The starting design is a 92-residue minibinder that lays two helices and a loop against a TIM barrel protein from Devosiaceae.

Target sequence: MLRFAANLTAMYGKLSLLDAMTAAKADGFDAFECRTPFDFPKEVVRDHAADLGLTFVQFNCPMGNFAAGDRGLTCVPGREEEFRASIEKTIDYAQTLGVRQVNCVGGLRVPGAADDEIEDVMVRNLRYAAPRLADAGIKLQIEPINPLDTPGVFLTTTAQFKRIRERVSHPNLYLQYDFYHMQIVQGDLIRRYDELADVISHVQVADNPGRHEPGTGEINYDFIFRALEARGYDGWIGCEYAPSVSGPDSRRWLQNVGRS

Starting binder: MSEIEKILKKKKAEAKKRADDYFYLYRAYMKKIGKKGEAMEEARKANDFYFDFTKDSYGDDLNFKNIEDAEKLLDYLEKVEKKLKEELEKNK

This is the structural model for those sequences.
């Protein structure tokens, strides 16, 4: 049975985290994810989730100064101390929140740095993070992201993920497989999924164009959900999209999947 | 890092710590007094004001462009915190 989590940042982005949690519960979600929980104290977030009966599935490690243009720290040369501090902050929050998986967003290419240098930084940073998160009971994920929405992003393909994972050579490195990004970058969504299924720990959905809910674009999500069920996918599915319309019509697609 | 950037970084940390203290108090207020409390309207305004500094800052604590903005948030949260504490004391 497929399990869906509301991505609060995408679906409820006009609301702060606590209000978005309340809204998602009122809309019928029992689980959520978000980009980051750090706006509020960890105990406030934990207790609010408990009061609402919400499962907190996953969040991103600190991504740097997002407003100033940062899109993750993991691949960025010269910021390794900041990255390590971000991992310790991530562990601190995740353990209190009961979150068992986190996404270390890769980051942007730095002008003038060769791709080999950038990948070396990413590998070294992940070699630090993977055992630390494993010791804390937390799965480390990284996510290929499409470069049209995020120009300059370094990690974009499953081939890159595979090479980086081989170089990191630690079992606690998983693929966050976002069908929206993978449709834009690679296509061949299910065969690419199958090649790495044993290390996929989280999937996300949105449709293209527009990054709205499944059914609003060109991705055949009826086929995708049947394919995930047939393969026994037992992780979470993050609903990382902006609703195309207000109200319950934007969630109607869930009724068809949830009929089993 | 420039001297202005160092000062702003310190002010962001101070404001974040102050906001955390406020939200612990806000949660205690909601548990004991609830949505019908006398200070609830001011608390809602404080939550909205805080959102002005946290939207679009995913992975950073607060999004201030200058020191004045950080001090406005600090002053406002202190004011609302006093109102929440006063009502909690009256309902002991």
């Amino acid at each position: 049975m497929l399990r869906f989590a509301a991505n609060l940042t995408a679906m409820y982005g006009k609301l702060s985290l606590l209000d978005a949690m309340t809204a998602a519960k009122a809309d019928g979600f029992d689980a959520f994810e978000c980009r980051t929980p750090f706006d509020f104290p960890k105990e406030v977030v934990r207790d609010h989730a408990a009061d609402l009966g919400l499962t907190f599935v996953q969040f991103n490690c600190p991504m740097g100064n997002f407003a100033a243009g940062d899109r993750g720290l993991t691949c960025v040369p010269g910021r390794e101390e900041e990255f390590r501090a971000s991992i310790e902050k991530t562990i601190d929050y995740a353990q209190t929140l009961g979150v068992r998986q986190v996404n270390c967003v890769g980051g942007l290419r730095v002008p003038g740095a060769a791709d080999d240098e950038i990948e070396d930084v990413m590998v070294r940073n992940l070699r630090y993070a993977a055992p630390r998160l494993a010791d804390a009971g937390i799965k480390l994920q990284i996510e290929p992201i499409n470069p049209l929405d995020t120009p300059g992003v370094f990690l974009t393909t499953t081939a890159q993920f595979k090479r980086i994972r081989e170089r990191v050579s630690h079992p606690n490195l998983y693929l966050q497989y976002d069908f929206y990004h993978m449709q834009i970058v690679q296509g061949d969504l299910i065969r690419r999924y199958d090649e790495l299924a044993d290390v996929i720990s989280h999937v996300q959905v949105a449709d293209n164009p527009g990054r709205h809910e499944p059914g609003t674009g060109e991705i055949n999500y009826d086929f995708i959900f049947r394919a995930l069920e047939a393969r026994g996918y037992d992780g979470w599915i993050g609903c990382e999209y902006a609703p195309s319309v207000s109200g319950p019509d934007s969630r109607r697609w869930l009724q068809n999947v949830g009929r089993s | 890092m420039s001297e202005i950037e160092k000062i702003l970084k310190k002010k962001k940390a101070e404001a974040k710590k102050r906001a955390d203290d406020y939200f612990y108090l806000y949660r205690a207020y909601m548990k004991k007094i609830g949505k019908k409390g006398e200070a609830m309207e001011e608390a809602r305004k404080a939550n909205d004001f805080y959102f002005d500094f946290t939207k679009d800052s995913y992975g950073d604590d607060l999004n201030f462009k200058n020191i004045e903005d950080a001090e406005k948030l600090l002053d406002y949260l202190e004011k609302v915190e006093k109102k929440l504490k006063e009502e909690l004391e009256k309902n002991k």

Every structure and outcome here is computed, so each describes predicted binding and none is a measurement.

The binder's first helix runs along the target from Phe38 to Asp51. Its Lys16 hydrogen-bonds to the target's Phe38 backbone, Asp20, Phe23 and Tyr24 cover target Phe40, Pro41 and Val44, and Arg27 forms a salt bridge with target Asp51. From the second helix, Tyr50 and Thr54 meet target Asp39, while Phe51 lies across the target's Lys14–Ser16 loop. The binder's own loop sets Tyr58 among target Thr9, Arg35, Met63 and Phe66. Each trial mutates the best binder so far, called the baseline.

Trial 1 changes aspartate 61 to asparagine and leucine 74 to isoleucine, and is predicted to stabilize the complex. The binder's Asp61 has no lasting partner, whereas the neutral asparagine rests against target Asn65. Position 74, in the third helix, stays out of the interface. The new loop contact may explain the gain, though neither mutation is tested alone. Both enter the baseline.

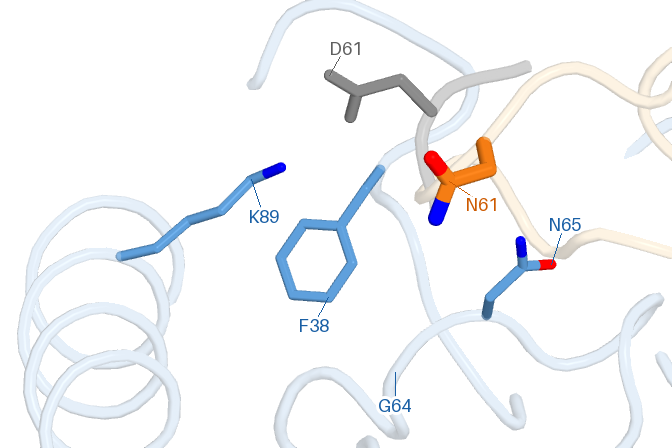
Aspartate 61 to asparagine near target Gly64, Asn65 and Lys89, with the old side chain gray, the new one orange and target residues blue. Only one of the repeated predictions is pictured each time, with dashes for its possible hydrogen bonds; the discussion ignores those that don't recur across predictions.

Trial 2 takes lysine 16 to threonine and aspartate 60 to tryptophan. The pair is predicted to destabilize the complex severely, and no reliable pose emerges. Threonine is probably too short to repeat the lysine's hydrogen bond to target Phe38. Tryptophan, meanwhile, puts a bulky ring where a small aspartate bonded to the backbone of target Met63.

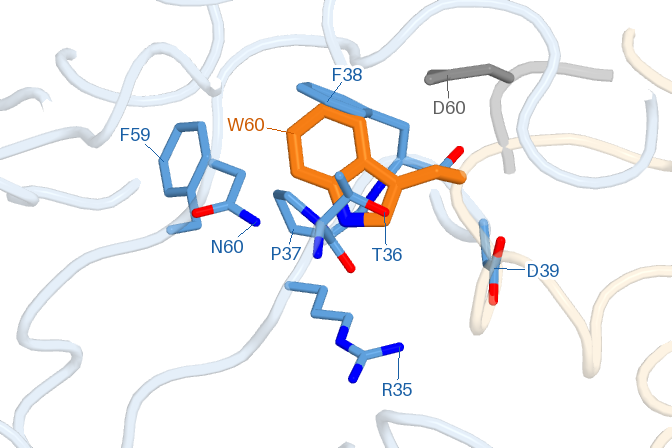
Aspartate 60 to tryptophan, overlaid on the baseline pose near target Arg35, Phe38 and Asp39.

In trial 3, aspartate 20 to asparagine, tyrosine 50 to glutamate and phenylalanine 51 to valine bring a large predicted loss of stability. The model cannot place this binder with confidence. Glutamate would bring a negative charge to target Asp39, whose backbone the tyrosine bonded, and valine would cover less of target Lys14–Ser16. The change beside target Pro41, at position 20, looks milder.

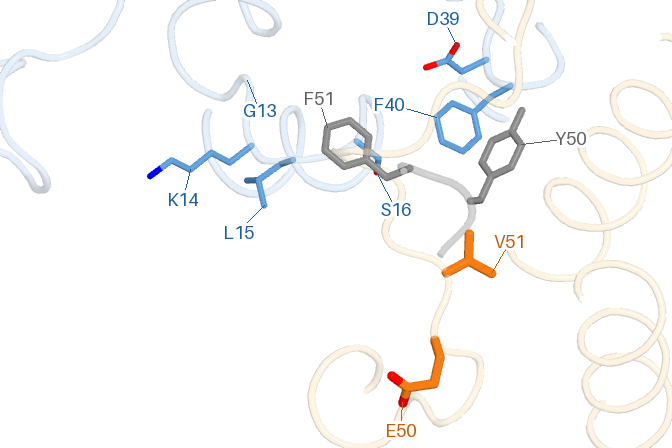
Phenylalanine 51 to valine and tyrosine 50 to glutamate, overlaid on the baseline pose by target Lys14–Ser16 and Asp39.

Trial 4 combines aspartate 20 to glutamate with aspartate 56 to asparagine, and the predicted complex is much less stable. Glutamate keeps the contact with target Pro41, but the binder's loop loses its backbone hydrogen bond from position 56 to target Ala67. Binder Lys16 also ends up near the like charge of target Lys89. These small changes only partly account for so large a drop.

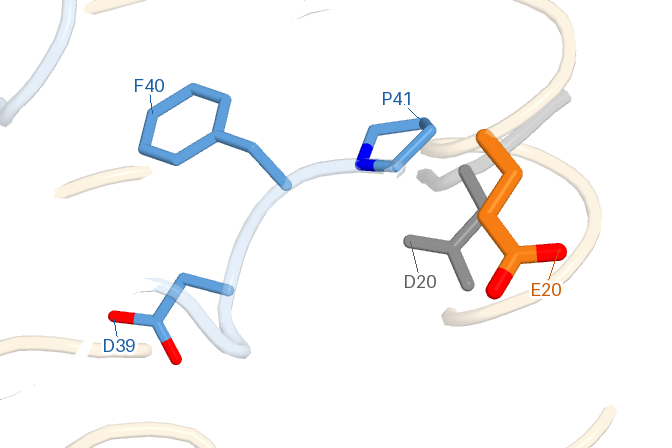
Aspartate 20 to glutamate beside target Asp39, Phe40 and Pro41.

Trial 5 makes phenylalanine 51 to leucine and tyrosine 58 to phenylalanine, which are predicted to destabilize the complex sharply. The binder's position becomes uncertain. In the baseline, Tyr58 hydrogen-bonds to target Arg35, and phenylalanine has no hydroxyl to offer that polar neighbor. Leucine also gives up the flat ring that lay on target Lys14–Ser16.

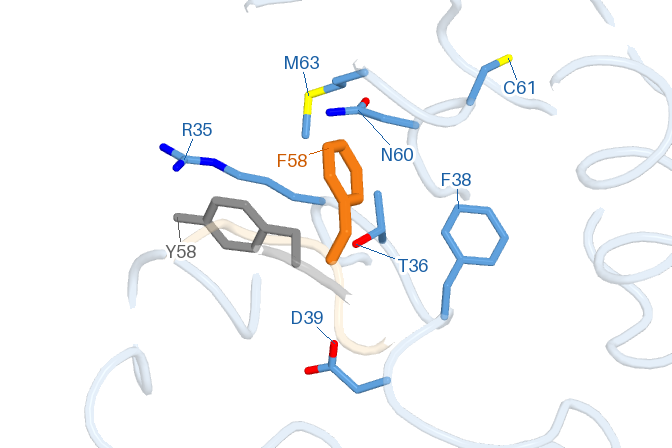
Tyrosine 58 to phenylalanine, overlaid on the baseline pose near target Arg35, Thr36 and Met63.

With phenylalanine 23 to leucine, aspartate 60 to glutamate and asparagine 61 to glutamate, trial 6 sees predicted stability fall steeply. There is no trustworthy pose to inspect. Leucine removes the ring that met target Phe40, and the longer glutamates may fit poorly where the binder's loop touched target Pro62, Met63 and Asn65.

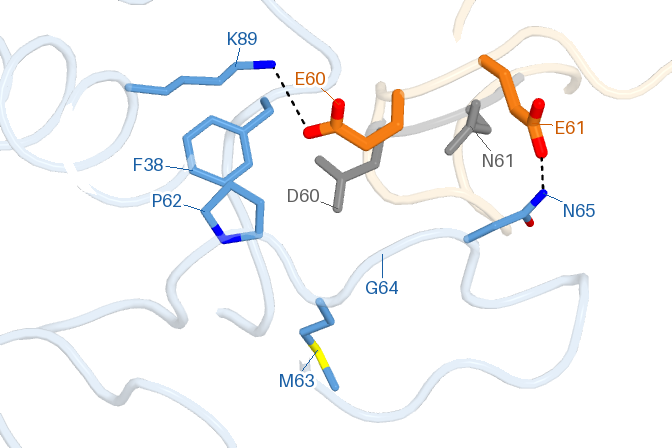
Aspartate 60 and asparagine 61, each changed to glutamate, near target Pro62–Asn65 and Lys89.

Trial 7, aspartate 20 to alanine with serine 57 to glutamine, is predicted to destabilize the complex. Alanine still touches target Pro41, while glutamine loses the serine's faint contact with target Phe66. The binder shifts, so that its Phe23 gains target Leu18 and Val44, but its Lys16 loses the bond to target Phe38 and its Tyr24 leaves target Pro41. The exchange appears to cost more than it returns.

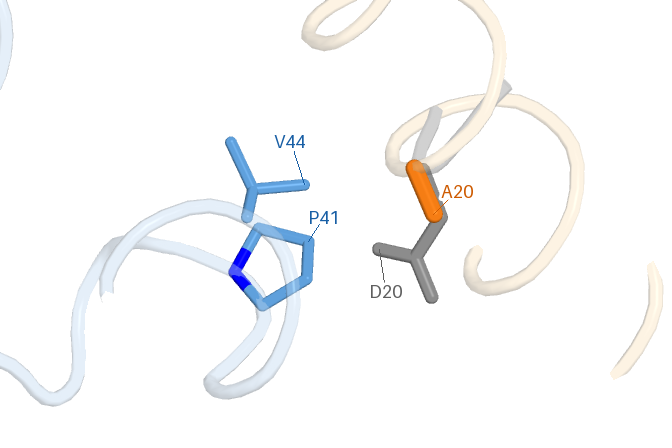
Aspartate 20 to alanine by target Pro41 and Val44, with the old binder overlaid on the new pose.

Trial 8 changes phenylalanine 51 to arginine and aspartate 56 to leucine, leaving predicted stability essentially unchanged. Arginine is long enough to cover the same target loop, and it adds a hydrogen bond to the backbone of target Lys14. Leucine keeps the backbone bond to target Ala67. Elsewhere, binder Lys31 gains a salt bridge with target Asp51, but the bonds to target Phe38 and Met63 disappear. Gains and losses seem to cancel, and the baseline stays.

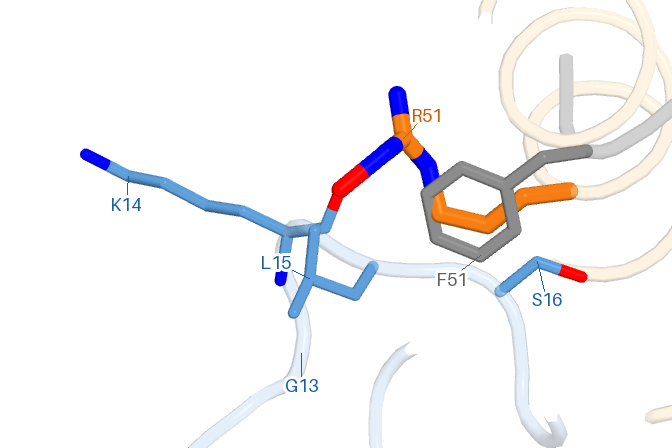
Phenylalanine 51 to arginine against target Gly13–Ser16.

Trial 9 introduces aspartate 56 to tyrosine, tyrosine 58 to phenylalanine and glycine 59 to proline. Together they are predicted to destabilize the complex greatly. The pose moves, with the new Tyr56 taking over target Arg35 and Phe66 and Phe58 relocating toward target Pro62, Glu82 and Ser86. Proline, rigid and lacking a backbone NH, loses the glycine's hydrogen bond to target Asp39. Binder Phe51 also slips off target Lys14 and Leu15, so the new packing seems a poor substitute for the old.

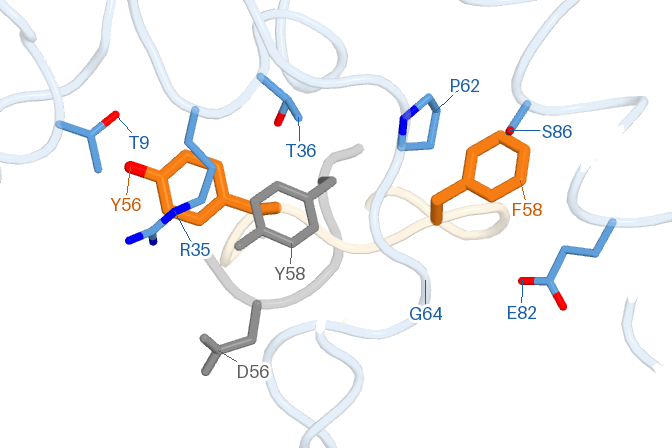
Tyrosine 58 to phenylalanine and aspartate 56 to tyrosine near target Arg35, Pro62 and Glu82, with the old binder overlaid on the new pose.

In trial 10, aspartate 56 to valine and asparagine 61 to leucine lower predicted stability drastically. No dependable arrangement is found. Leucine was tolerated at position 56 in trial 8, so hydrophobicity there is an unlikely cause by itself. Valine's branching close to the backbone may strain the loop, or Leu61 may suit the polar target Asn65 poorly.

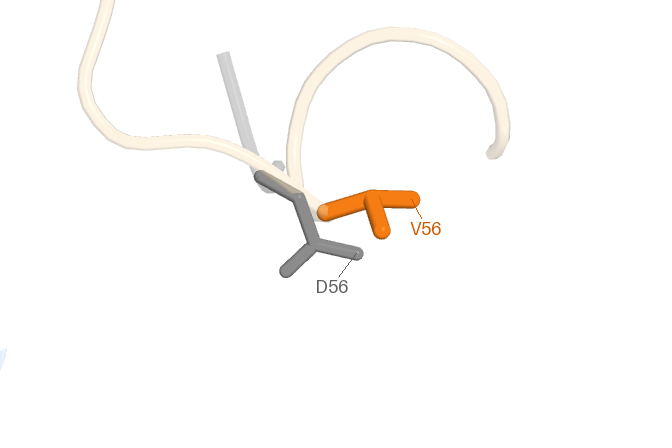
Aspartate 56 to valine, overlaid on the baseline pose, with no target residue close enough to draw.

Trial 11 tries phenylalanine 23 to tyrosine, arginine 27 to tryptophan and tyrosine 58 to phenylalanine. The predicted complex is far less stable, and its geometry is unresolved. Position 23 keeps a ring for target Phe40, but tryptophan gives up the salt bridge to target Asp51 and may be too wide beside target Val44 and Asp47. The hydroxyl at position 58 is missing again too.

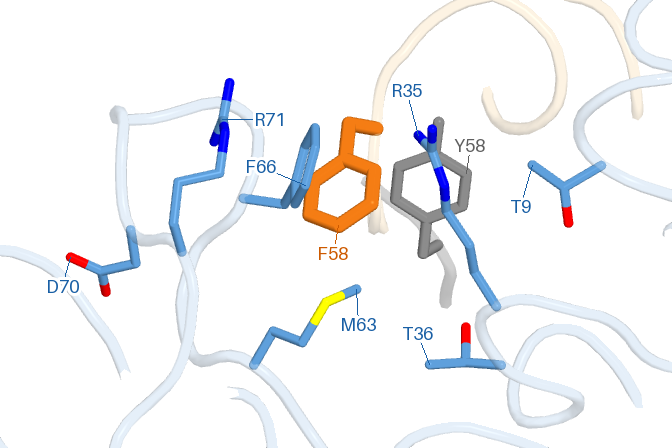
Tyrosine 58 to phenylalanine, overlaid on the baseline pose among target Thr9, Arg35, Met63 and Phe66.

Trial 12 joins phenylalanine 23 to tyrosine with arginine 27 to leucine and glycine 59 to histidine, and is predicted to destabilize the complex heavily. Again the model settles on no clear placement. Leucine has nothing polar to offer target Asp51, and histidine may crowd the spot where glycine's backbone bonded to target Asp39.

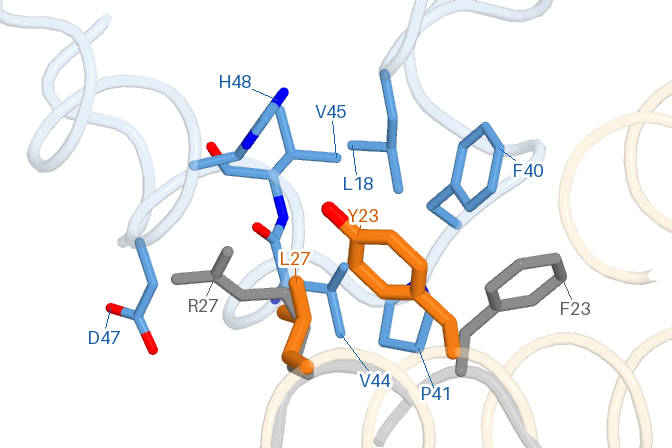
Arginine 27 to leucine and phenylalanine 23 to tyrosine, overlaid on the baseline pose near target Phe40, Val44 and Asp47.

Trial 13 makes aspartate 48 to serine, phenylalanine 51 to tyrosine and tyrosine 58 to phenylalanine. Predicted stability declines. Serine removes a like-charge encounter with target Asp19, and Tyr51 adds a hydrogen bond to the backbone of target Gly13, both seemingly helpful. Phe58, however, keeps target Arg35, Met63 and Phe66 as neighbors while losing target Thr9 and the hydrogen bonds to target Arg35 and Thr36. That makes it the likeliest cause.

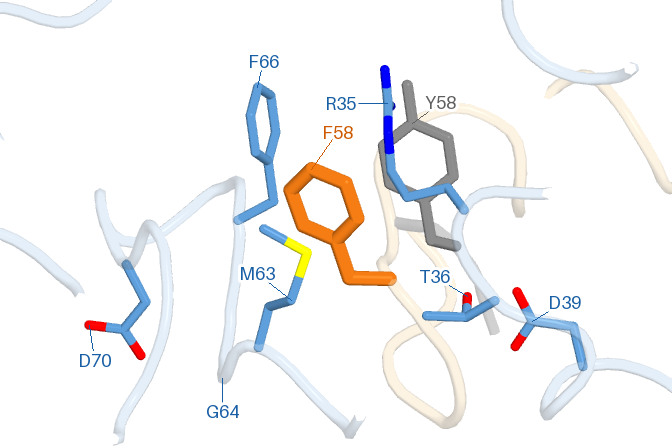
Tyrosine 58 to phenylalanine among target Arg35, Thr36, Met63 and Phe66.

In trial 14, phenylalanine 23 to leucine, arginine 27 to lysine and aspartate 60 to asparagine are predicted to destabilize the complex profoundly. The binder cannot be docked with any certainty. Each swap is conservative, yet leucine drops the ring beside target Phe40, lysine may reach target Asp51 less well, and asparagine removes a charge from the loop beside target Met63.

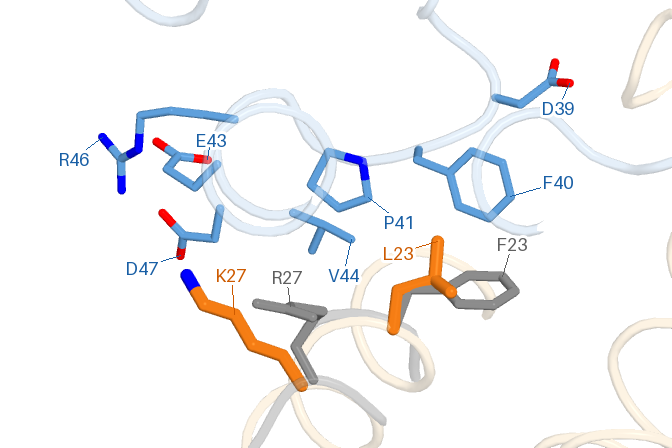
Arginine 27 to lysine and phenylalanine 23 to leucine, overlaid on the baseline pose along target Phe40, Val44 and Asp47.

Trial 15 changes phenylalanine 23 to tyrosine, tyrosine 24 to leucine and arginine 27 to tyrosine, a set predicted to stabilize the complex. Tyr23 extends its packing from target Phe40 to target Leu18 and Pro41. Leu24 keeps target Pro41 but gives up target Glu43 and Val44. Tyr27 lies along target Val44, Asp47 and His48, hydrogen-bonding to the backbone of the latter two and to target Asp51, while binder Lys31 now supplies the salt bridge. Binder Asp60 leaves target Pro62 and Met63.

Tyr23 also appears in trials 11 and 12, so it does not guarantee a gain. Tyr27 plausibly helps by combining a flat ring with a hydroxyl, which tryptophan, leucine and lysine cannot do, but no variant isolates it. All three mutations join the baseline.

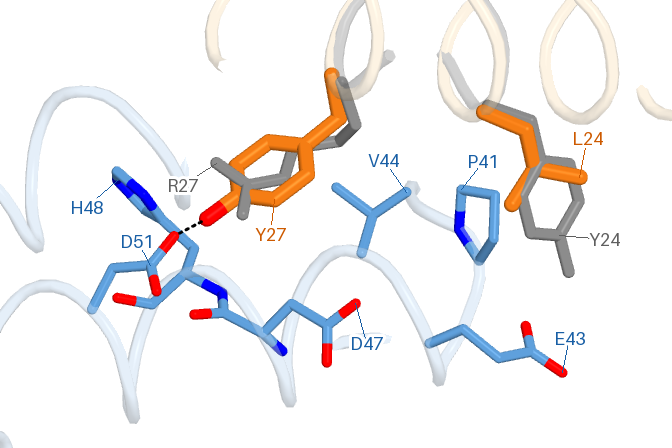
Arginine 27 to tyrosine and tyrosine 24 to leucine against target Pro41, Val44, Asp47, His48 and Asp51.

Trial 16 brings phenylalanine 51 to tyrosine, aspartate 56 to serine and aspartate 60 to proline, and the complex is predicted to be much less stable. Tyr51 again bonds to the backbone of target Gly13, and Ser56 gains a backbone bond to target Ala67. Proline touches target Phe38 but forfeits the salt bridge that Asp60 makes with target Lys89 in this baseline. That loss, or a stiffened loop, probably outweighs the new bonds.

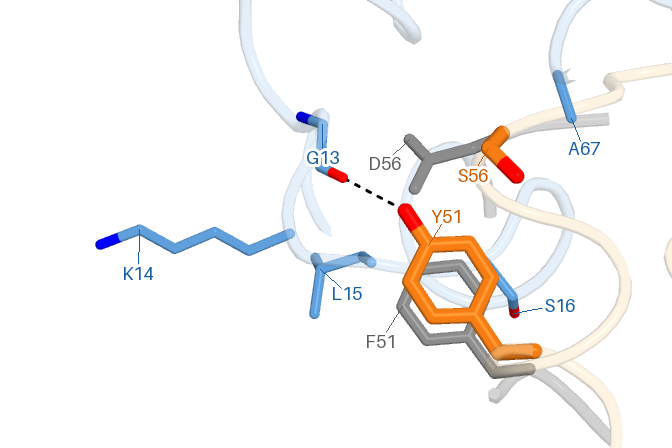
Phenylalanine 51 to tyrosine and aspartate 56 to serine, with target Gly13–Ser16 and Ala67.

The best design overall comes from trial 15 and carries Tyr23, Leu24, Tyr27, Asn61 and Ile74. Its interface is modelled with confidence, and the complex is predicted to be far more stable than the starting one.

Final binder: MSEIEKILKKKKAEAKKRADDYYLLYYAYMKKIGKKGEAMEEARKANDFYFDFTKDSYGDNLNFKNIEDAEKLIDYLEKVEKKLKEELEKNK

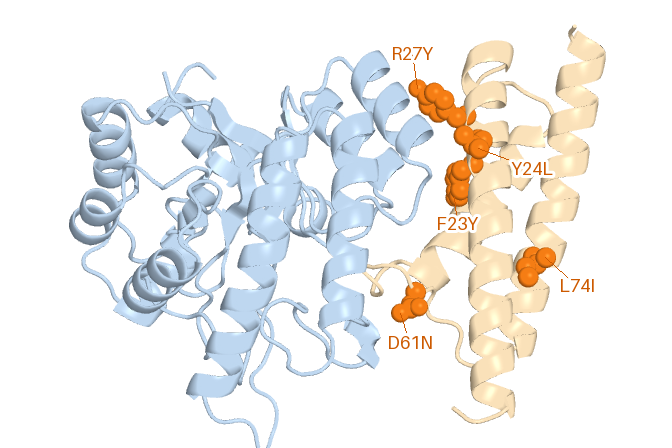
The whole final complex, with the target pale blue, the binder pale orange and the side chains that differ from the start as orange spheres.

On the binder's first helix, the predictions favor a tyrosine at 23 over target Leu18, Phe40 and Pro41, and another at 27 that both packs and hydrogen-bonds along target Val44 to Asp51. Leucine suffices at 24. Lys16 reaches the target's Phe38 backbone, Asp20 rests on target Pro41, and Lys31 pairs with target Asp51. On the second helix, Tyr50 and Thr54 hold target Asp39, and position 51 seems to need a large side chain, phenylalanine or arginine, to span target Lys14–Ser16. In the loop, the predictions favor tyrosine at 58 beside target Arg35, glycine at 59 and aspartate at 60 near target Lys89.

They argue against smaller aliphatic residues at 23 and 51, an acid facing target Asp39, removing the hydroxyl at 58, and replacing Gly59 or Asp60. Since every trial combines mutations, each of these preferences remains an inference.